Reading a Helical Binder Against a RES Domain, Step by Step

The surface covered here is a shallow patch of the target where oily side chains lie beside exposed loop backbone. The target is a RES domain-containing protein from Gammaproteobacteria, and the binder is a minibinder of 77 residues. Every verdict on binding below comes from a computed estimate of the interface, and the structures are models too; nothing was measured.

Target sequence: MICYRIAPKKHNDISSALTGLGGLYAMGRWHFIGKPVVYTASSRSLAMLERLVNDTTDILSTNLSVTTIQIPDDLRIKRLVASELPIAWDDHPYINDTQAIGSHWLNSLESAVLQVPSSLCHDEYNFLINPAHPDCNQIKCIDSKDFFYPNRLAIKL

Starting binder sequence: QKEKFEKIKKKLEKLLEKLKKKYKNDKKLQEIIDFYENILKNLAFIVKNRGDKFSDDVFDEIIEILEYNLEELKQFQ

The two are predicted to dock like this:
């Protein structure tokens, strides 16, 4: 299957997109600060939207790239469904319960990939990749392209 | 590259242990020391599990992070 990541170009090329080293310095919905983890989206449009709502308006002028990530179809994916998640799982700011779920998954090495519902688009998904999992060797960044938000979006924001 | 990682890991472990003892009663500095220790532990975990598959560029980035952290921590000696 294919998923997408939009990130600053410097750390989002074919060789570096799957290291998750940004998780060392920032928490996310599904990890405590200090955990290497890669966040991806099921579509480029979802990835675009997620950066817009979580980043400052400086993101519109930032040198970004979009990476295309291939996850083999036979790879184990742990799947979380919204009905099994804590109340307020999709709130902002992030809640400890979702960060604990994701951090436990990272530490357990249960799977290389965790599918979670998107907090922005409830019928769409984010795929978290654990860079520490041995099966991550089968996951490939197959393309990396320069990305800029459309000028029409910058005018409206 | 793996050898450079192990060398700097040992330097950081030794310094972190020393600083934890020195600032045992300073909650603010203990939080800072814990932050750096957590980074080292999580990077060591990745290297243990996937280090054989990392390119030299990925190892260089990890080593640069740890070298920077070592220099930051030396200011507390």
């Amino acid at each position: 299957m294919i998923c997408y990541r939009i990130a600053p170009k410097k750390h989002n090329d074919i060789s570096s997109a799957l290291t998750g080293l940004g998780g060392l310095y920032a928490m996310g919905r599904w990890h405590f600060i200090g955990k290497p983890v890669v966040y991806t989206a099921s579509s480029r449009s979802l990835a675009m939207l997620e950066r817009l709502v979580n980043d400052t308006t400086d993101i519109l002028s930032t040198n970004l790239s979009v990476t295309t990530i291939q996850i083999p179809d036979d790879l184990r994916i742990k799947r979380l469904v919204a009905s099994e998640l804590p109340i307020a799982w999709d709130d902002h700011p992030y809640i400890n319960d979702t960060q604990a779920i994701g951090s436990h998954w990272l530490n357990s090495l249960e799977s290389a990939v965790l599918q979670v519902p998107s907090s922005l688009c409830h019928d769409e998904y984010n795929f978290l990749i654990n860079p520490a999992h041995p099966d991550c060797n089968q996951i490939k960044c197959i393309d990396s392209k320069d990305f800029f938000y459309p000028n029409r979006l910058a005018i409206k924001l | 590259q793996k050898e450079k990682f192990e060398k700097i890991k040992k330097k950081l472990e030794k310094l972190l242990e020393k600083l934890k003892k020195k600032y045992k009663n300073d909650k603010k500095l203990q939080e800072i020391i814990d932050f750096y220790e957590n980074i080292l532990k999580n990077l060591a975990f990745i290297v243990k599990n996937r280090g054989d598959k990392f390119s030299d560029d990925v190892f260089d980035e990890i080593i640069e992070i740890l070298e920077y952290n070592l220099e930051e921590l030396k200011q507390f000696q």

On the target, Leu21 and Leu24 form a greasy helical area, with Thr19 beside it. The loops add Ile33, Gly34 and Pro36 on one side and Pro131, Ala132 and His133 on another, with Cys136 and Asn137 following in a helix. The binder lays its second helix across this patch, from Phe35 to Lys53, and its third helix adds Val58 and Glu61. In each step, the mutation is made on the best design so far, called the parent.

1. Binder Arg50, on helix 2, hydrogen-bonds to the backbone of target Pro131 and to Asn137, and lies against Ala132, His133 and Cys136. What does Arg50→Ser do?
Result: a large predicted loss, so the parent stays. The model no longer places the binder with confidence, so no new contacts can be read. A likely reason is that serine is too short and lacks the positive charge to replace arginine here.

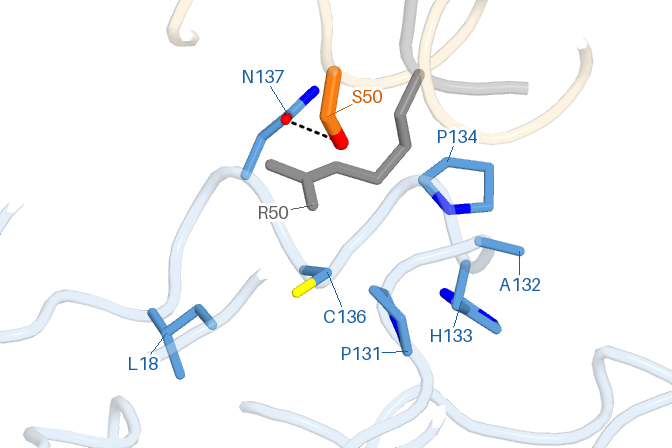
Arg50→Ser, with the old side chain in gray, the new one in orange and target residues including Pro131, Ala132 and Asn137 in blue. The close-ups each come from a single predicted structure, whose polar contacts are dashed; the discussion ignores those that don't recur across predictions.

2. Two mutations come together: Asn49→Glu on helix 2 and Glu61→Asp on helix 3. Asn49 lightly touches target Leu109 and Ala132; Glu61 hydrogen-bonds to His11 and rests on Leu21. How does the pair fare?
Result: computed binding goes down, and the parent is kept. Glu49 retains only a light touch on Ala132, while Asp61 grazes Ser16 and Leu21 without the bond to His11. Phe35 newly reaches Tyr25, and Ile65 reaches Leu21 and Tyr25. Aspartate's shorter side chain may explain the missing bond, but the two mutations cannot be judged separately.

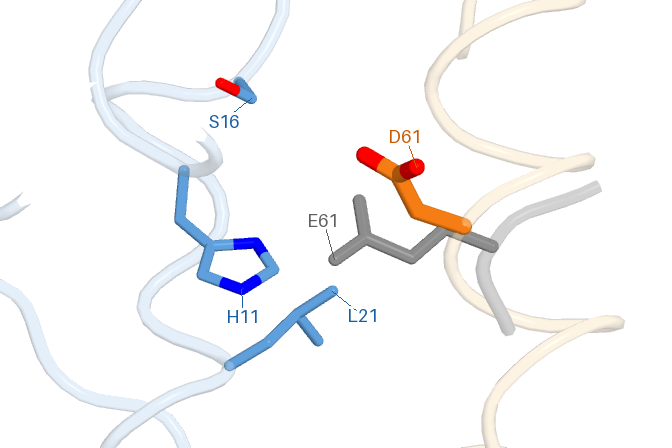
Glu61→Asp beside target residues His11, Ser16 and Leu21.

3. Ile39, on helix 2, sits against target Leu24. What follows from Ile39→Thr?
Result: the mutation is expected to reduce affinity, and the parent is unchanged. Thr39 makes only slight contact with Leu24. Ile62 gains a contact with Leu21, but Asn42 loses Pro36. Threonine is smaller and more polar than isoleucine, which probably suits a leucine neighbor less well.

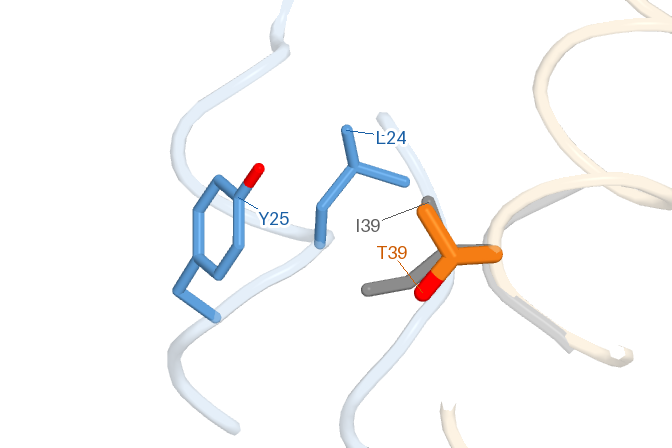
Ile39→Thr near target residues Leu24 and Tyr25.

4. Val58, on helix 3, lies against target Thr19. Does it matter if a polar side chain takes over, as in Val58→Gln?
Result: predicted affinity is essentially unchanged, and the parent carries on. Gln58 lightly touches Ser15 and Thr19; elsewhere Ile65 gains Leu21 while Phe35 loses Ile33. Since Ser15 and Thr19 are themselves polar, this spot can plausibly accept either kind of side chain.

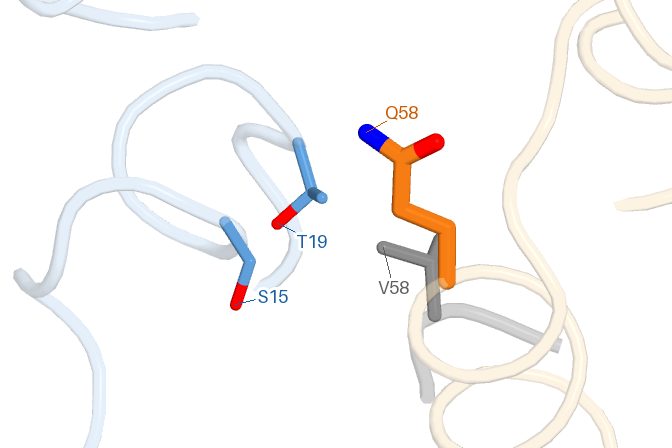
Val58→Gln beside target residues Ser15 and Thr19.

5. Ile46, in the middle of helix 2, covers target Pro36, Pro131 and Ala132. What does the larger, aromatic side chain of Ile46→Phe bring?
Result: no real change in computed binding, so the parent remains. Phe46 keeps Pro131 and Ala132 and adds Thr19 and Leu21, but gives up Pro36, which Asn42 also loses. Ile62 picks up Leu21. The gained and lost contacts may roughly cancel.

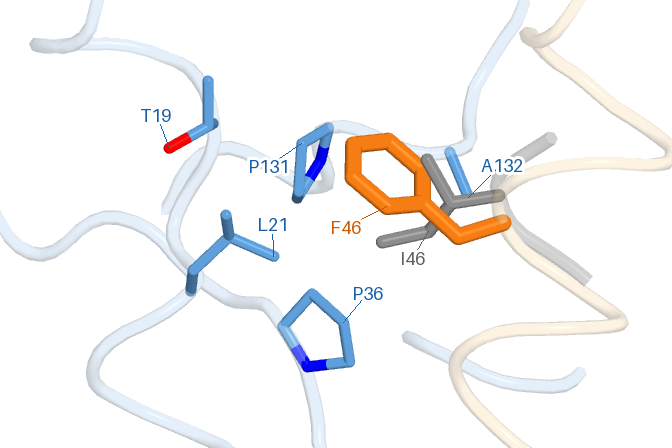
Ile46→Phe over target residues Thr19, Leu21, Pro36, Pro131 and Ala132.

6. Ile65, on helix 3, makes light contact with target Leu21, Leu24 and Tyr25. Would a much bigger side chain, Ile65→Trp, use this greasy area differently?
Result: a large loss is predicted, and the parent holds. The binder has no reliably modelled position, so Trp65 cannot be assigned any contacts. Tryptophan's bulk may simply be too much for the space, though without a trustworthy pose this stays a guess.

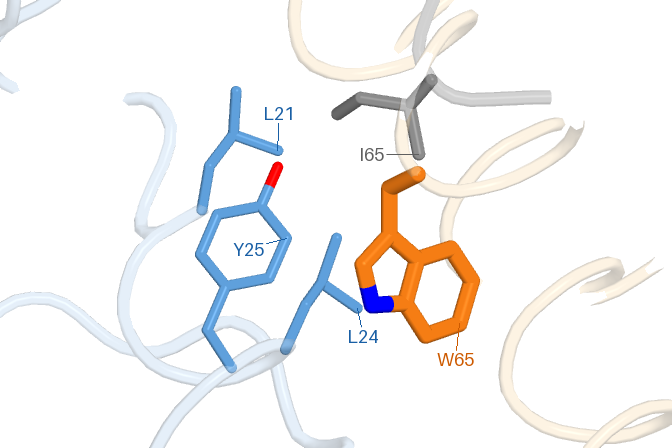
Ile65→Trp near target residues Leu21, Leu24 and Tyr25.

7. Two neighbors on helix 2 change at once: Ile39→Phe and Asn42→Tyr. Ile39 rests on target Leu24; Asn42 hydrogen-bonds to the backbone of Gly34 and lies against Pro36. What do two aromatic rings do here?
Result: computed binding goes down sharply, leaving the parent in place. Again the model settles on no dependable pose. Both new side chains are larger than the old ones, so crowding is a reasonable suspicion, but this step cannot say which mutation is responsible.

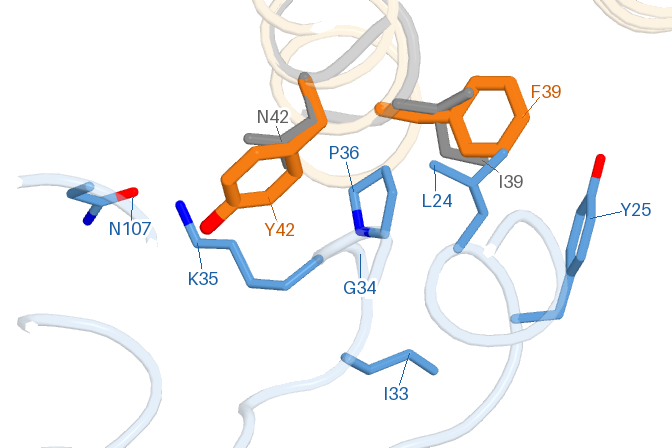
Ile39→Phe and Asn42→Tyr laid onto the earlier design's pose, near target residues Leu24, Gly34 and Pro36.

8. Arg50 returns, with its hydrogen bonds to the Pro131 backbone and Asn137 and its contacts with Ala132, His133 and Cys136. What if the replacement is oily, as in Arg50→Val?
Result: another large predicted loss; the parent survives. As with serine, confidence in the binder's placement is gone. Valine and serine differ in polarity, but both are short and uncharged, which suggests that arginine's length, charge or both matter here.

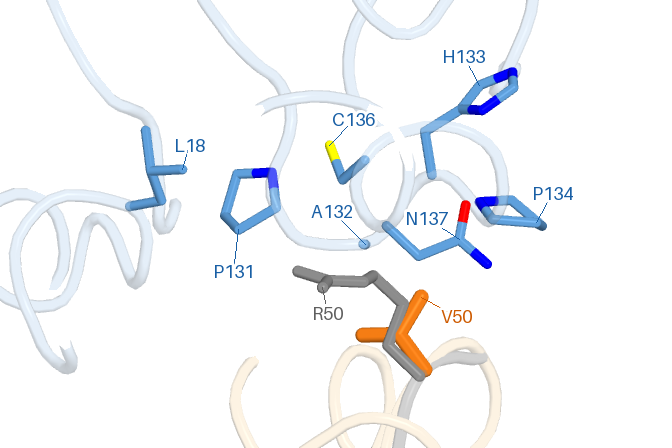
Arg50→Val near target residues Pro131, His133, Cys136 and Asn137.

9. Phe35→Leu and Ile46→Trp are made together. Phe35 sits on target Ile33, and Ile46 covers Pro36, Pro131 and Ala132. Does this exchange of bulk along helix 2 pay?
Result: the pair is expected to reduce affinity, so the parent is retained. Leu35 still meets Ile33. Trp46 touches Thr19, Leu21, Pro131 and Ala132 and hydrogen-bonds to the Pro131 backbone. Asn42 trades Pro36 for Lys35, Ile65 gains Leu24, and Val58 loses Thr19. These contacts do not explain the drop, nor can it be assigned to one mutation.

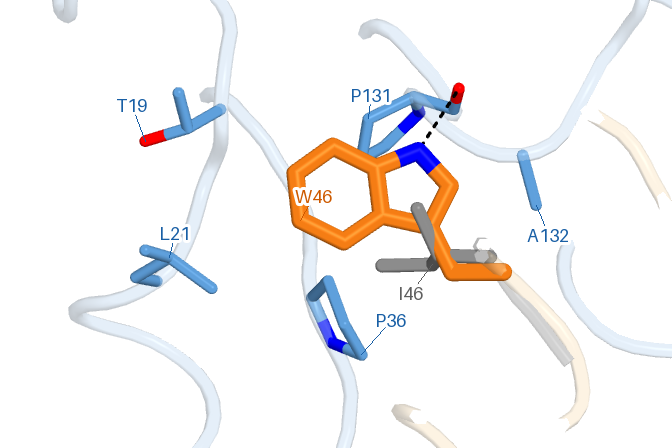
Ile46→Trp over target residues Thr19, Leu21, Pro36, Pro131 and Ala132.

10. Ile46 still covers target Pro36, Pro131 and Ala132. What happens when it is trimmed slightly, with Ile46→Val?
Result: a predicted gain, and this design becomes the new parent. Val46 keeps Pro36 and Ala132 but no longer rests on Pro131. The contact list does not account for the improvement; it shows only that a smaller oily side chain can serve here.

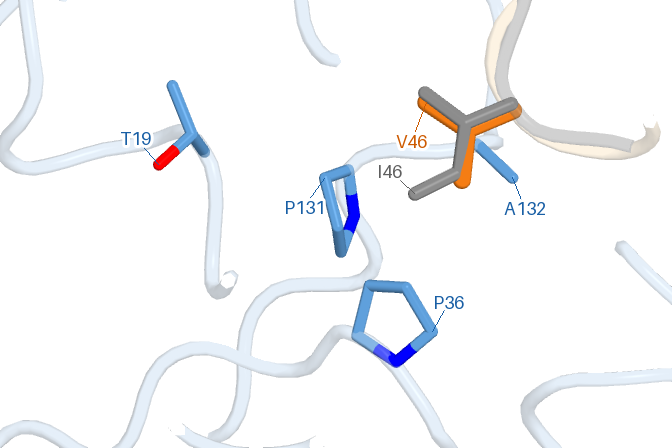
Ile46→Val near target residues Thr19, Pro36, Pro131 and Ala132.

11. With Val46 in place, Ile39 still lies against target Leu24. Does Ile39→Thr behave as it did before?
Result: computed binding goes down again, and the parent stands. This time Thr39 does keep its contact with Leu24, but Asn38 loses its hydrogen bond to the Ile33 backbone and Asn42 its contact with Gly34. Threonine's smaller oily surface remains a plausible reason.

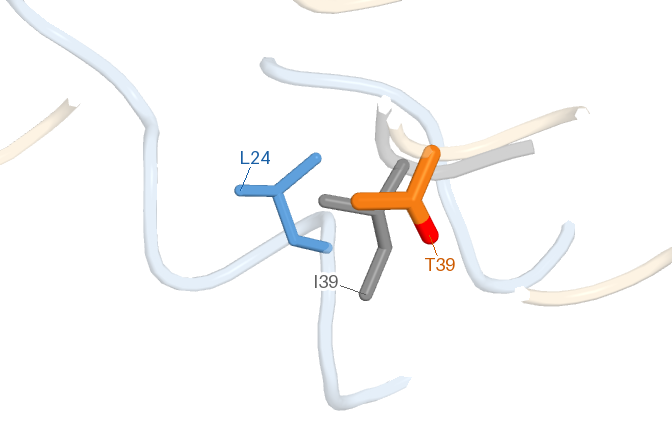
Ile39→Thr beside target residue Leu24, on the Val46 background.

12. Lys53, near the end of helix 2, rests on target Asn137. What changes with Lys53→Gln, which removes the charge but keeps a polar side chain?
Result: the mutation is expected to enhance affinity, and it is carried forward in a new parent. Gln53 hydrogen-bonds to the backbone of Pro134 and touches both Pro134 and Asn137. Phe45 gains Asn107, while Arg50 loses its bond to Asn137. Glutamine's neutral amide probably suits this exposed backbone well.

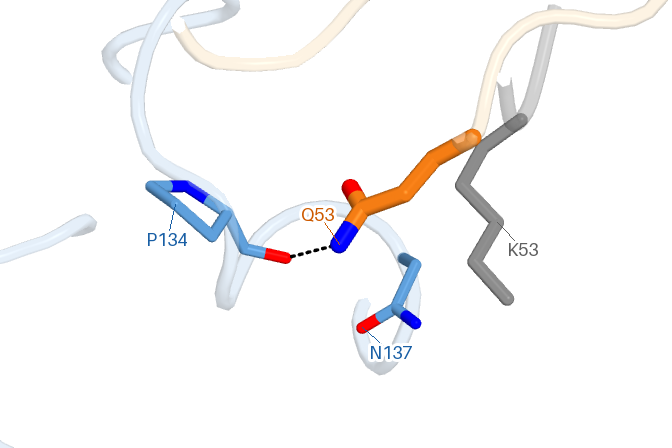
Lys53→Gln beside target residues Pro134 and Asn137.

13. Asn38, on helix 2, hydrogen-bonds to the backbone of target Ile33. What if the side chain is removed altogether, by Asn38→Gly?
Result: a predicted loss, so the parent persists. Gly38 has no lasting contact with the target, although Asn42 gains one with Lys35. Glycine has no side chain with which to make the old bond, and that is the simplest likely reason.

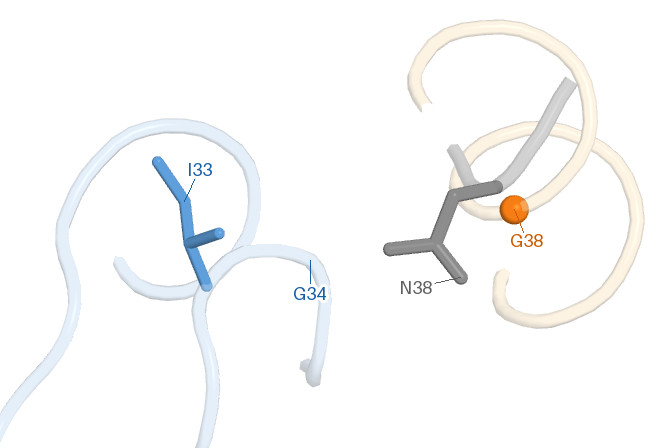
Asn38→Gly near target residues Ile33 and Gly34.

14. In this parent, Asn42 touches target Gly34 and hydrogen-bonds to its backbone and to Lys35. Can one large aromatic side chain, Asn42→Trp, do more?
Result: computed binding falls heavily, and the parent is not replaced. Trp42 reaches Lys35, Pro36, Asn107 and Ala132. Asn38 moves its hydrogen bond from the Ile33 backbone to that of Gly34, Asn49 bonds to the Ala132 backbone, and Arg50 meets Pro131. Phe45 loses Asn107, and Val46 loses Pro36. More contacts do not mean better predicted binding; the bulk may disturb the neighbors.

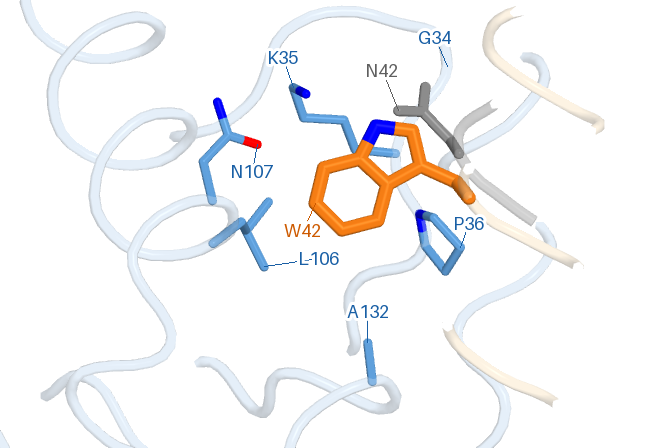
Asn42→Trp among target residues Gly34, Lys35, Pro36, Asn107 and Ala132.

15. Glu17→Lys and Gln53→Lys are paired. Glu17, on helix 1, has no lasting contact with the target; Gln53 hydrogen-bonds to the Pro134 backbone and touches Pro134 and Asn137. What does the pair do?
Result: affinity is expected to drop, and the parent keeps Gln53. Lys17 also stays clear of the target. Lys53 touches only Asn137, while Arg50 regains its bond there. Losing the glutamine's bond fits the earlier gain at position 53, though a contribution from position 17 is not excluded.

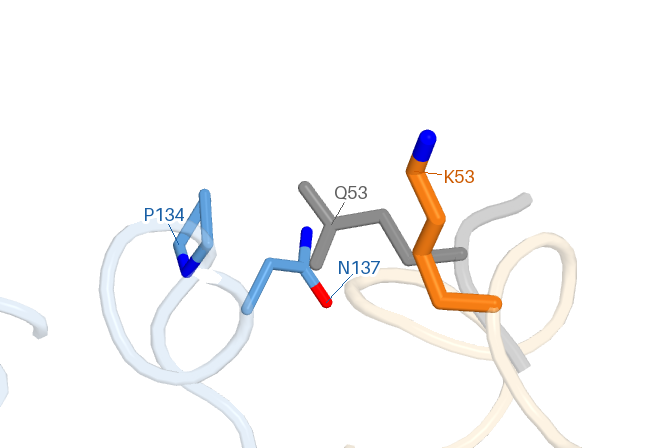
Gln53→Lys beside target residues Pro134 and Asn137.

16. Ile33→Val and Phe45→Ala come together on helix 2. Binder Ile33 has no lasting target contact; Phe45 lies against Asn107, Leu109 and Ala132. How does the slimmer pair do?
Result: computed binding goes up, making this the new parent. The binder shifts on the target. Ala45 keeps only Ala132, and Val33 remains without contact. Phe35 moves from Ile33 to Gly34, Asn42 gains Pro36 and Ala132, Asn38 loses its bond to the Ile33 backbone, and Ile39 loses Tyr25. The smaller alanine may permit a closer fit, but the credit cannot be divided.

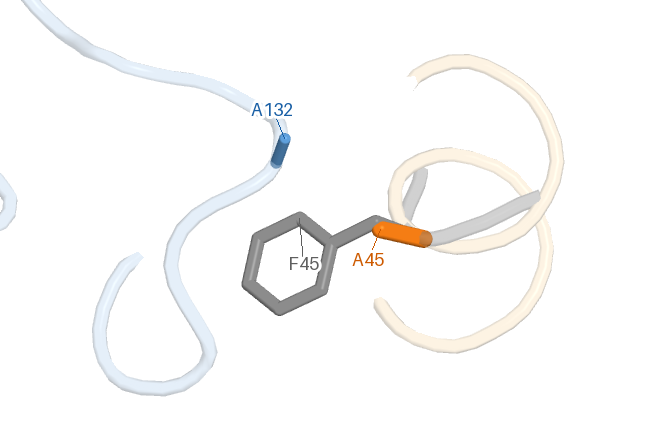
Phe45→Ala near target residue Ala132, with the old binder laid onto the new pose.

17. After the shift, Asn42 rests on target Pro36 and Ala132. Is Asn42→Ser, a smaller polar choice, any different?
Result: predicted affinity is about level, so the parent is left as it is. Ser42 keeps Pro36 but not Ala132, and Phe35 regains Ile33. A small polar side chain appears sufficient here.

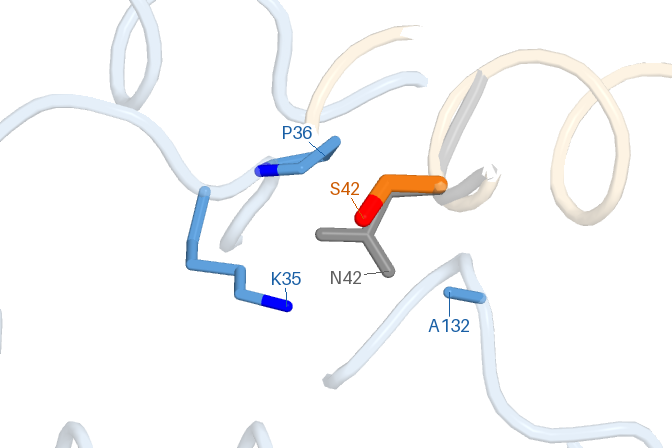
Asn42→Ser near target residues Lys35, Pro36 and Ala132.

The best design overall is therefore the parent from step 16, carrying Ile33→Val, Phe45→Ala, Ile46→Val and Lys53→Gln. Its predicted gain over the starting design is large.

Final binder sequence: QKEKFEKIKKKLEKLLEKLKKKYKNDKKLQEIVDFYENILKNLAAVVKNRGDQFSDDVFDEIIEILEYNLEELKQFQ

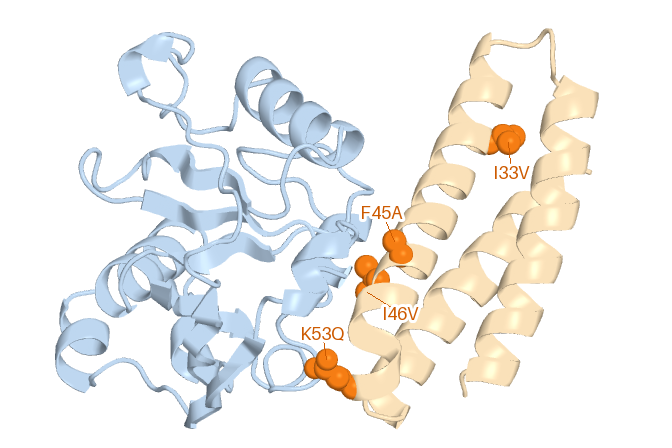
The whole final complex, with the target in pale blue, the binder in pale orange and the side chains that differ from the start as orange spheres.

What this target wants, as far as the predictions go, is a snug helical binder with oily side chains over the leucines and polar ones beside the loops. Position 39 favors isoleucine against Leu24; threonine lost predicted affinity on two backgrounds. Position 65 favors isoleucine near Leu21, Leu24 and Tyr25, and tryptophan is best avoided. Position 46 accepts oily side chains, with valine the best found; phenylalanine was neutral, and tryptophan was tried only alongside another change.

Position 50 calls for arginine, since both short, uncharged replacements cost heavily. In the final model it hydrogen-bonds to the backbone of Cys136 and Ile139. Position 53 favors glutamine over lysine. Position 42 suits a small polar side chain, asparagine or serine, while tryptophan was costly and tyrosine failed in a pair. Position 38 favors asparagine over glycine, although its bond to Ile33 is gone from the final model, so its role there is less certain. Position 58 tolerates valine or glutamine.

Alanine at 45 and glutamate at 61 look favorable, but each was tested only in a pair. Above all, the predictions warn against adding bulk merely to collect contacts: two of the gains came with smaller side chains.